# Nanobody mutants against a four-helix bundle protein

The target was a four-helix bundle protein from a Gemmatimonadaceae bacterium.

Target sequence: MADFKKLLVWQKAHATALDAHRIGGRIRGANHSTLRHQIIKSAMSVPANIVEGSGHQSAREFSRFLRMALNSTTELEYQILTAKDLRVLPESGSLTLLSQIIEVRKMIYGLMRYLSSRAAAGEKPENPRATRLN

Starting nanobody: QVQLQESGGGLVQAGGSLRLSCAASGSSLSFQAGGWYRQAPGKQREFVAISVAKLKIYAGSVKGRFTISRDNAKNTVYLQMNSLEPEDTAVYYCNVLYYADEYWGQGTQVTVSA

A model of the two together, with the target as the first chain:
């Protein structure tokens, strides 16, 4: 059985996606149907990518999917800000959702850093005299 | 504040086994990841193993001999060490990722005699 439900980042991302789906579903008007669909798609993509990454046997692949989840948080943030500025979502609901997105993003970053530093340590040692900067 | 307590270290003869435990306290929430590092005298601390969801990664020198596991209900990370060699002698440190932050234990000594 997949163990992704035990990941706190997934639990928070899943809750955020459900809230975004509920709030995004309240966007009215045919001229906003694209924004509504984009919000729902981006919101669902965050936990979906976490689930996909959690099933991989390598830190590199897990991190790749976490990057995709991270990118989806950025898309969702933009779309919620847009909906707020167009006044098609209530400001309070928008600000709450933005706060949730920021928390999820921080947790994704933490997990990516944890995986990245350990993946590097688990590989053959790099040349200790490598001094290239950037 | 999250606090980690390692246990299970000690003296063992080559070929023997030990099970290290690392219990987290100070929070009601489970951690996202757990791992083990070790530091032998005069050497830099080196990676041993991590566990994240189903993913388990081991240093090449311990693969096949060590097994990491977690009990999320007990907020505990384990390291089962089999077929121990004198070169495994070190202070073993656990760590956990909790939310976005790493926390480290104080270390437990493992000594493997020839």
């Amino acid at each position: 059985m997949a163990d992704f439900k035990k990941l706190l980042v997934w639990q928070k991302a899943h809750a955020t996606a459900l809230d975004a789906h509920r709030i995004g579903g309240r966007i009215r008007g045919a001229n906003h149907s694209t924004l509504r669909h984009q919000i729902i798609k981006s919101a669902m993509s965050v936990p979906a990518n976490i689930v996909e990454g959690s099933g991989h046997q390598s830190a590199r692949e897990f991190s790749r999917f976490l990057r995709m989840a991270l990118n989806s948080t950025t898309e969702l943030e933009y779309q919620i800000l847009t909906a707020k500025d167009l006044r098609v979502l209530p400001e309070s609901g928008s600000l709450t959702l933005l706060s949730q997105i920021i928390e999820v993003r921080k947790m994704i970053y933490g997990l990516m850093r944890y995986l990245s530093s350990r993946a590097a340590a688990g590989e053959k040692p790099e040349n200790p005299r490598a001094t290239r900067l950037n | 504040q999250v606090q980690l307590q390692e246990s299970g270290g000690g003296l063992v003869q080559a070929g023997g086994s030990l099970r290290l435990s690392c219990a987290a306290s100070g929070s009601s929430l489970s951690f996202q990841a757990g791992g083990w590092y070790r530091q032998a005298p005069g050497k830099q601390r080196e990676f041993v193993a991590i566990s994240v969801a189903k993913l388990k990664i081991y240093a090449g020198s311990v693969k096949g001999r060590f097994t990491i596991s977690r009990d999320n209900a007990k907020n505990t990370v384990y390291l089962q060490m089999n077929s121990l060699e004198p070169e495994d002698t070190a202070v073993y440190y656990c760590n956990v990722l909790y939310y976005a932050d790493e926390y480290w234990g104080q270390g437990t000594q493992v000594t493997v005699s020839a």

All structures, and all gains, losses and ties in binding, were computed rather than measured. Residues are numbered sequentially along each chain, not by an antibody scheme.

The starting design sat around target Y114, which hydrogen-bonded to binder N95 and the G35 backbone and touched binder A33, I50, V52, L97 and E102. Target R118 met binder Y37, F47 and I50 and formed a salt bridge with E102. Binder Q32 hydrogen-bonded to the target V9 backbone, while binder Y99 rested on target L8 and M107.

## 1. A33Y/Y99H

After A33Y/Y99H, the predicted affinity was lower. Binder residue 33 traded target Y114 for L7 and L111, while H99 kept target M107 but lost L8. Binder Q32 also let go of target V9. Either mutation could have been responsible, and the start remained the working design.

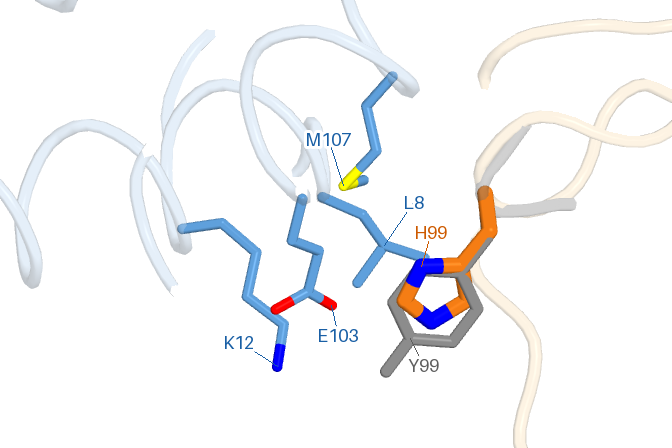
Y99H beside target L8, K12, E103 and M107, with the old side chain gray, the new one orange and target residues blue. In every panel, a dashed line is a polar contact in that particular model; the discussion ignores those that don't recur across predictions.

## 2. V52K/L97M

V52K/L97M, in CDR2 and CDR3, was predicted to strongly disfavor binding. Binder V52 had lain against target F62, Y114 and L115, and L97 against target G110, L111 and Y114. The mutant could not be placed reliably and was dropped. Burying lysine among hydrophobic residues was a plausible cost, although methionine may have contributed.

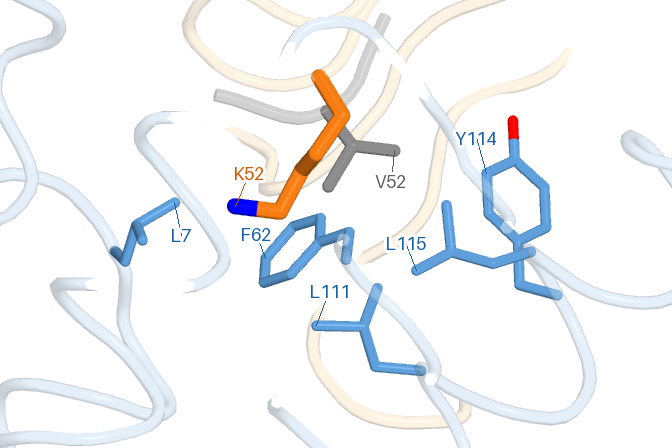
V52K with target F62, L111, Y114 and L115.

## 3. G35L/V52E

G35L/V52E against the target: strongly unfavorable, by prediction. No dependable binding arrangement emerged, and neither mutation was kept. Glutamate would have brought charge into the hydrophobic patch, while leucine may have crowded the spot where the binder G35 backbone bonded to target Y114.

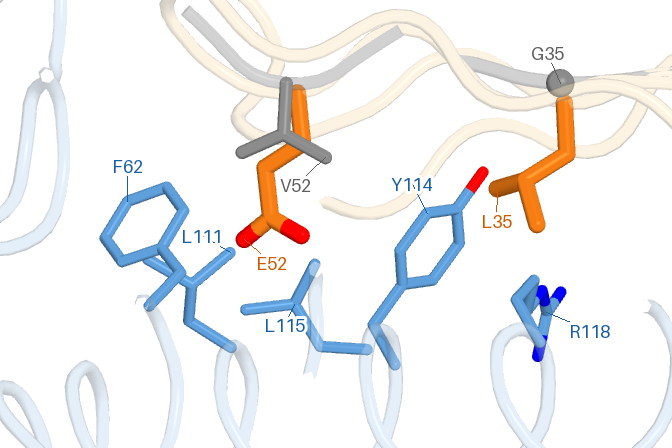
G35L/V52E laid onto the earlier pose, with target F62, Y114, L115 and R118.

## 4. Q32D/I50L

With Q32D/I50L on the binder, computed affinity increased relative to the working design. Where Q32 had reached only target V9, D32 hydrogen-bonded to the backbones of both L8 and V9 and touched L7 and L8. A short carboxylate is well suited to backbone NH groups. Binder L50 still met target Y114 and R118.

The binder also shifted, adding hydrogen bonds from its G34 backbone to target Y114 and from Y99 to target K12, and bringing V52 against target L111. Both mutations were carried forward, their separate effects unresolved.

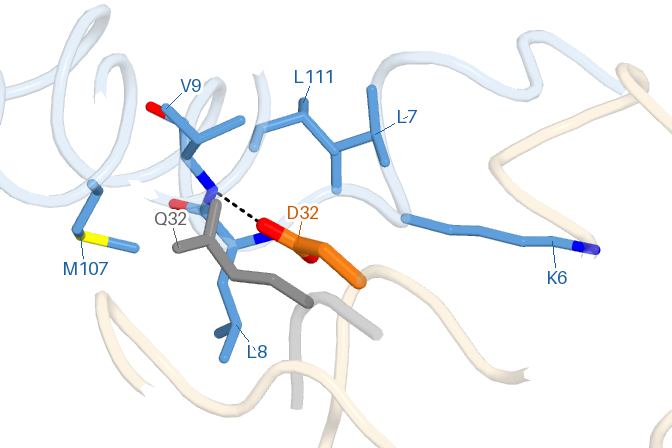
Q32D with target K6, L7, L8 and V9.

## 5. A33W

A33W was evaluated for its effect on binding, and the prediction was strongly unfavorable. Alanine had fitted against target Y114, whereas the tryptophan mutant had no trustworthy placement. The indole probably needed more room than the site offered, and alanine stayed.

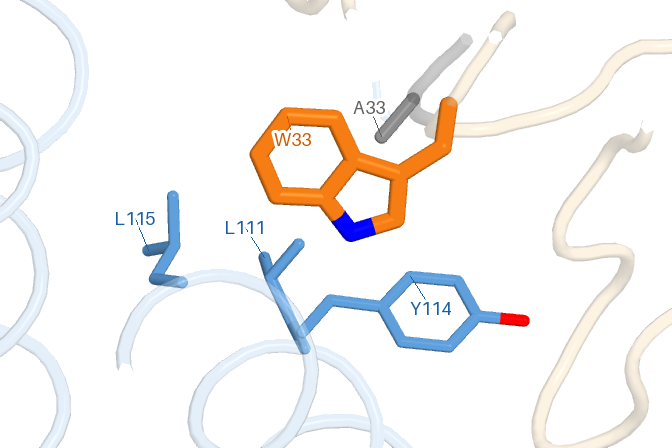
A33W with target L111, Y114 and L115.

## 6. L97W/Y98M

In modelled binding, L97W/Y98M made the binder far inferior to the working design. W97 still met target G110, L111 and Y114, but M98 lost the tyrosine's contact with target L8. The binder moved, and despite new contacts elsewhere, its G34 and V52 both lost target Y114. The larger ring may have displaced them. The pair was discarded.

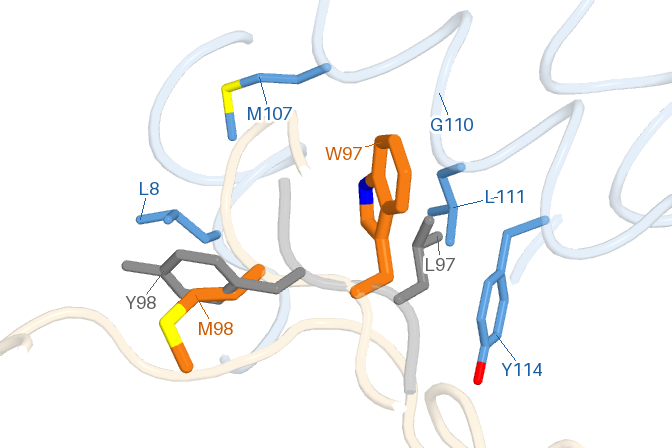
L97W/Y98M with target L8, G110, L111 and Y114.

## 7. A33S

After A33S, the expected affinity was much lower. Serine touched target Y114 as alanine had, but binder V52 lost target L111 and binder W104 lost target P128. A hydroxyl may have been costly in this tight space, though the contacts did not fully explain so large a drop. Serine was not kept.

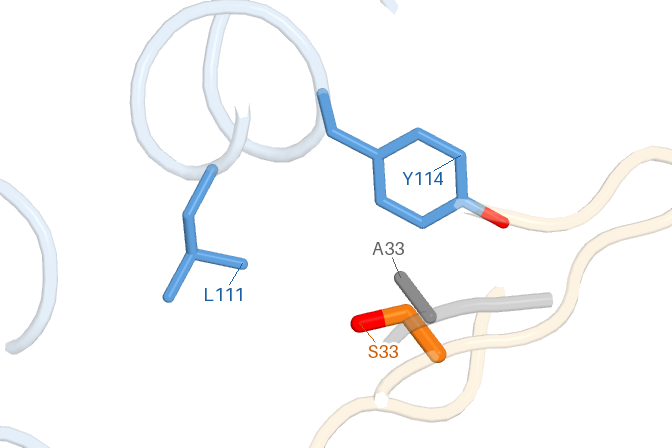
A33S with target L111 and Y114.

## 8. A33G

A33G, within CDR1, was predicted to favor binding. Glycine only grazed target Y114, and the binder resettled, bringing A100 onto target M107. Some contacts disappeared, including the hydrogen bond from binder Y99 to target K12, so contacts alone did not explain the gain. Removing the methyl may have eased crowding or backbone strain. G33 joined the working design.

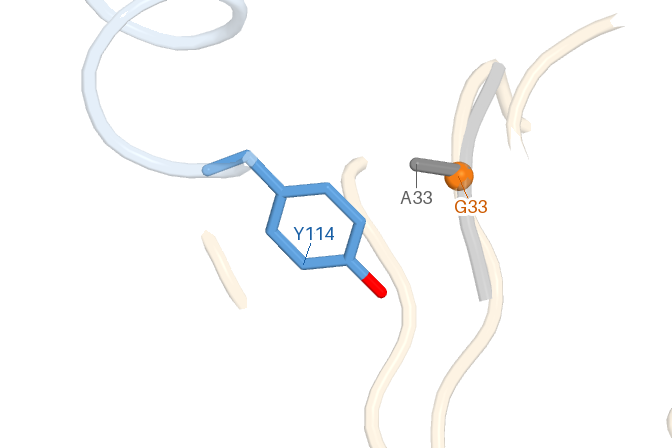
A33G beside target Y114, with the old binder laid onto the new pose.

## 9. S30W/D32N

S30W/D32N against the target: computed to be unfavorable. W30 spread over target K6, L8 and Q11 but lacked serine's hydrogen bond to the K6 backbone. N32 kept both backbone bonds to target L8 and V9, yet left L7. A neutral amide may have held those groups less firmly than aspartate. Neither mutation was retained.

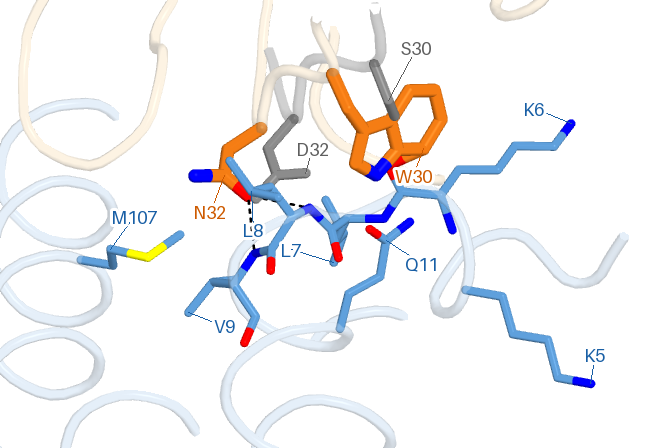
S30W/D32N with target K6, L7, L8, V9 and Q11.

## 10. Y99R/A100L

With Y99R/A100L on the binder, predicted affinity decreased relative to the working design. R99 gained a salt bridge to target E103 but left M107 and sat near the like-charged K12. L100 kept alanine's partners, target K106 and M107, while binder G35 lost its bond to target Y114. Repulsion and lost contacts may have outweighed the bridge, and the pair was set aside.

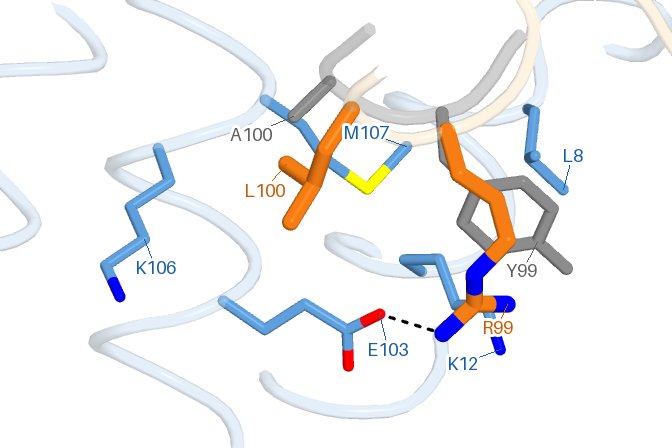
Y99R/A100L with target L8, K12, E103, K106 and M107.

## 11. S30P/A53V

S30P/A53V was assessed for binding, and the computed call was neutral. Alanine had only brushed target S54, whereas V53 reached target D3, L7 and S54. P30 kept target L8 but gave up the K6 backbone bond. Gains and losses may have cancelled, and the working design was unchanged.

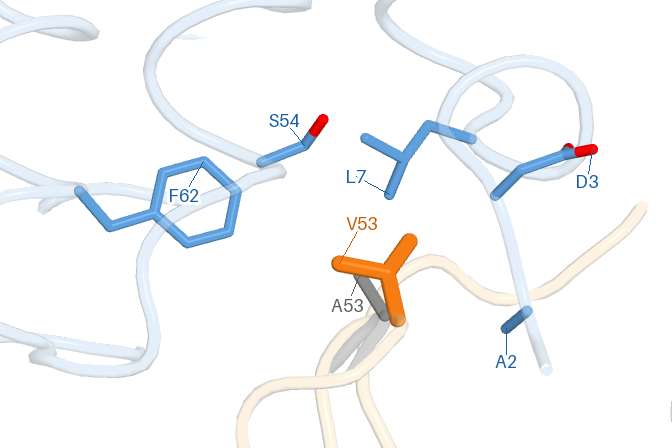
A53V with target D3, L7, S54 and F62.

## 12. S30T/D32Q

In predicted binding, S30T/D32Q left the binder inferior to the working design. T30 only skimmed target K6 and L8, without serine's hydrogen bond. Q32 bonded to the target V9 backbone but no longer to that of L8. This was consistent with a preference for aspartate, without isolating it, and both mutations were dropped.

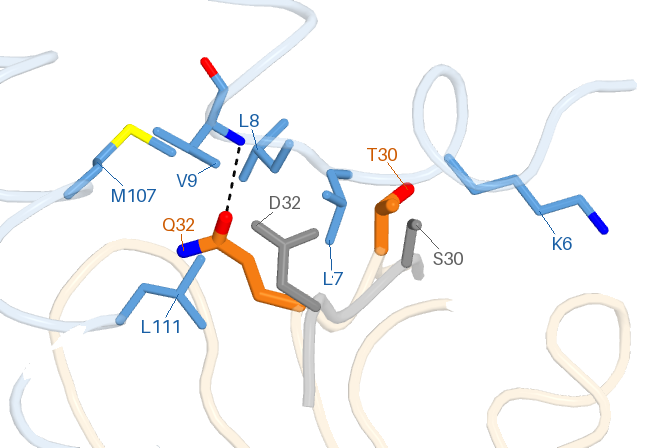
S30T/D32Q with target K6, L7, L8 and V9.

## 13. D32G

After D32G, the modelled affinity was much lower. Both hydrogen bonds to the target L8 and V9 backbone vanished, leaving only a faint touch on L7. This single mutation pointed to the aspartate side chain as an anchor, and D32 stayed.

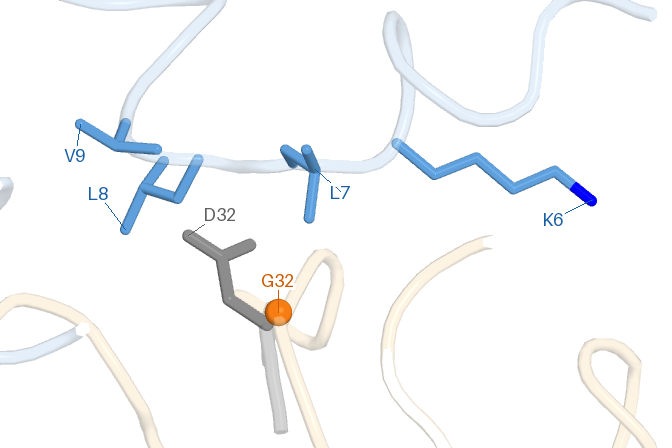
D32G with target K6, L7, L8 and V9.

## 14. G33Y/G34S

G33Y/G34S, within CDR1, was expected to strongly disfavor binding. Y33 leaned on target Y114, but the binder shifted, and its residues 34 and 35 both lost their backbone bonds to that tyrosine. Binder V52 and N95 also stopped packing against it. The added side chains probably prevented a close approach, and the glycines were kept.

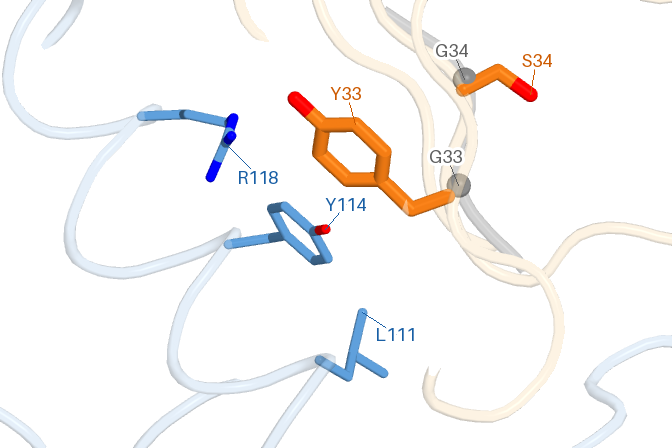
G33Y/G34S with target L111, Y114 and R118.

## 15. S30I/E102T

S30I/E102T against the target: favorable, by prediction. I30 kept target L8, a suitable hydrophobic partner, but lost the K6 backbone bond. T102 kept target Y114 and gave up the salt bridge to R118. Target R118 also exchanged binder Y37 for I57, while binder Y99 regained its bond to target K12 and touched E103. The contacts did not show which mutation helped, and both were carried forward.

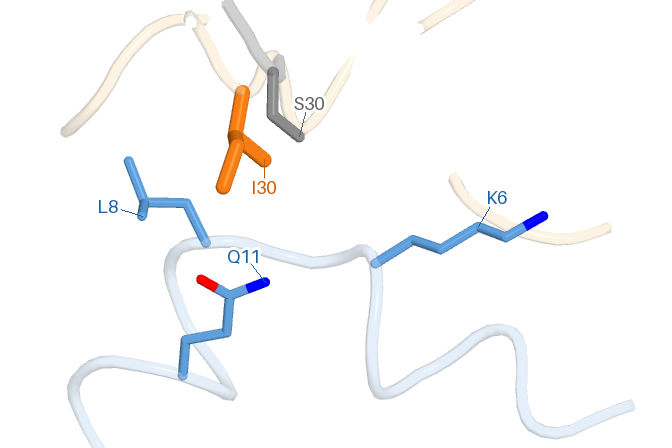
S30I with target K6, L8 and Q11.

## The final design

The best design was S30I/Q32D/A33G/I50L/E102T. It was predicted to bind far better than the start, with a confidently modelled interface.

Final sequence: QVQLQESGGGLVQAGGSLRLSCAASGSSLIFDGGGWYRQAPGKQREFVALSVAKLKIYAGSVKGRFTISRDNAKNTVYLQMNSLEPEDTAVYYCNVLYYADTYWGQGTQVTVSA

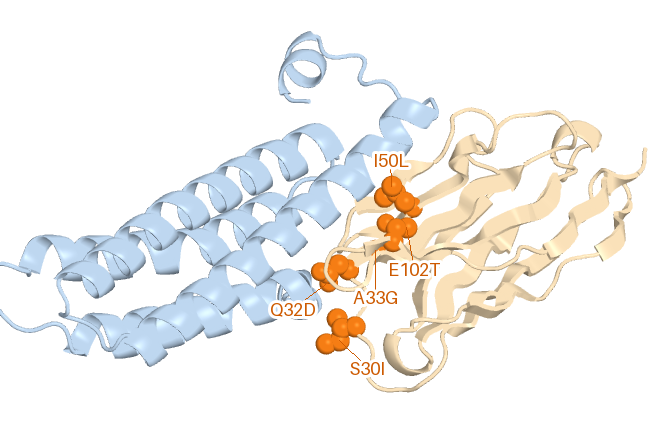
The whole final complex, with the target pale blue, the binder pale orange and side chains that differ from the start as orange spheres.

## What this target wants from a binder

The predictions favored a close backbone approach to target Y114, with glycines at binder positions 33 to 35 and a further hydrogen bond from N95. At position 33, glycine outperformed alanine, while serine and tryptophan each fared far worse than alanine. The second anchor was binder D32, whose short acidic side chain held the target L8 and V9 backbone.

Around these anchors, the favored designs kept modest hydrophobic side chains: V52 on target F62, L111, Y114 and L115, and L97 on target G110, L111 and Y114. Aromatic Y99 spanned target L8, K12, E103 and M107. Binder positions 30, 50, 53 and 102 tolerated some change.

The predictions argued against enlarging binder residue 33 or removing the D32 side chain. Less certainly, because the mutations came in pairs, they also disfavored bulk at binder positions 34, 35 and 97, charge at 52, and histidine or arginine at 99. Close fit appeared to matter more than salt bridges, since a mutant that gained one fared worse and a mutant that lost one fared better.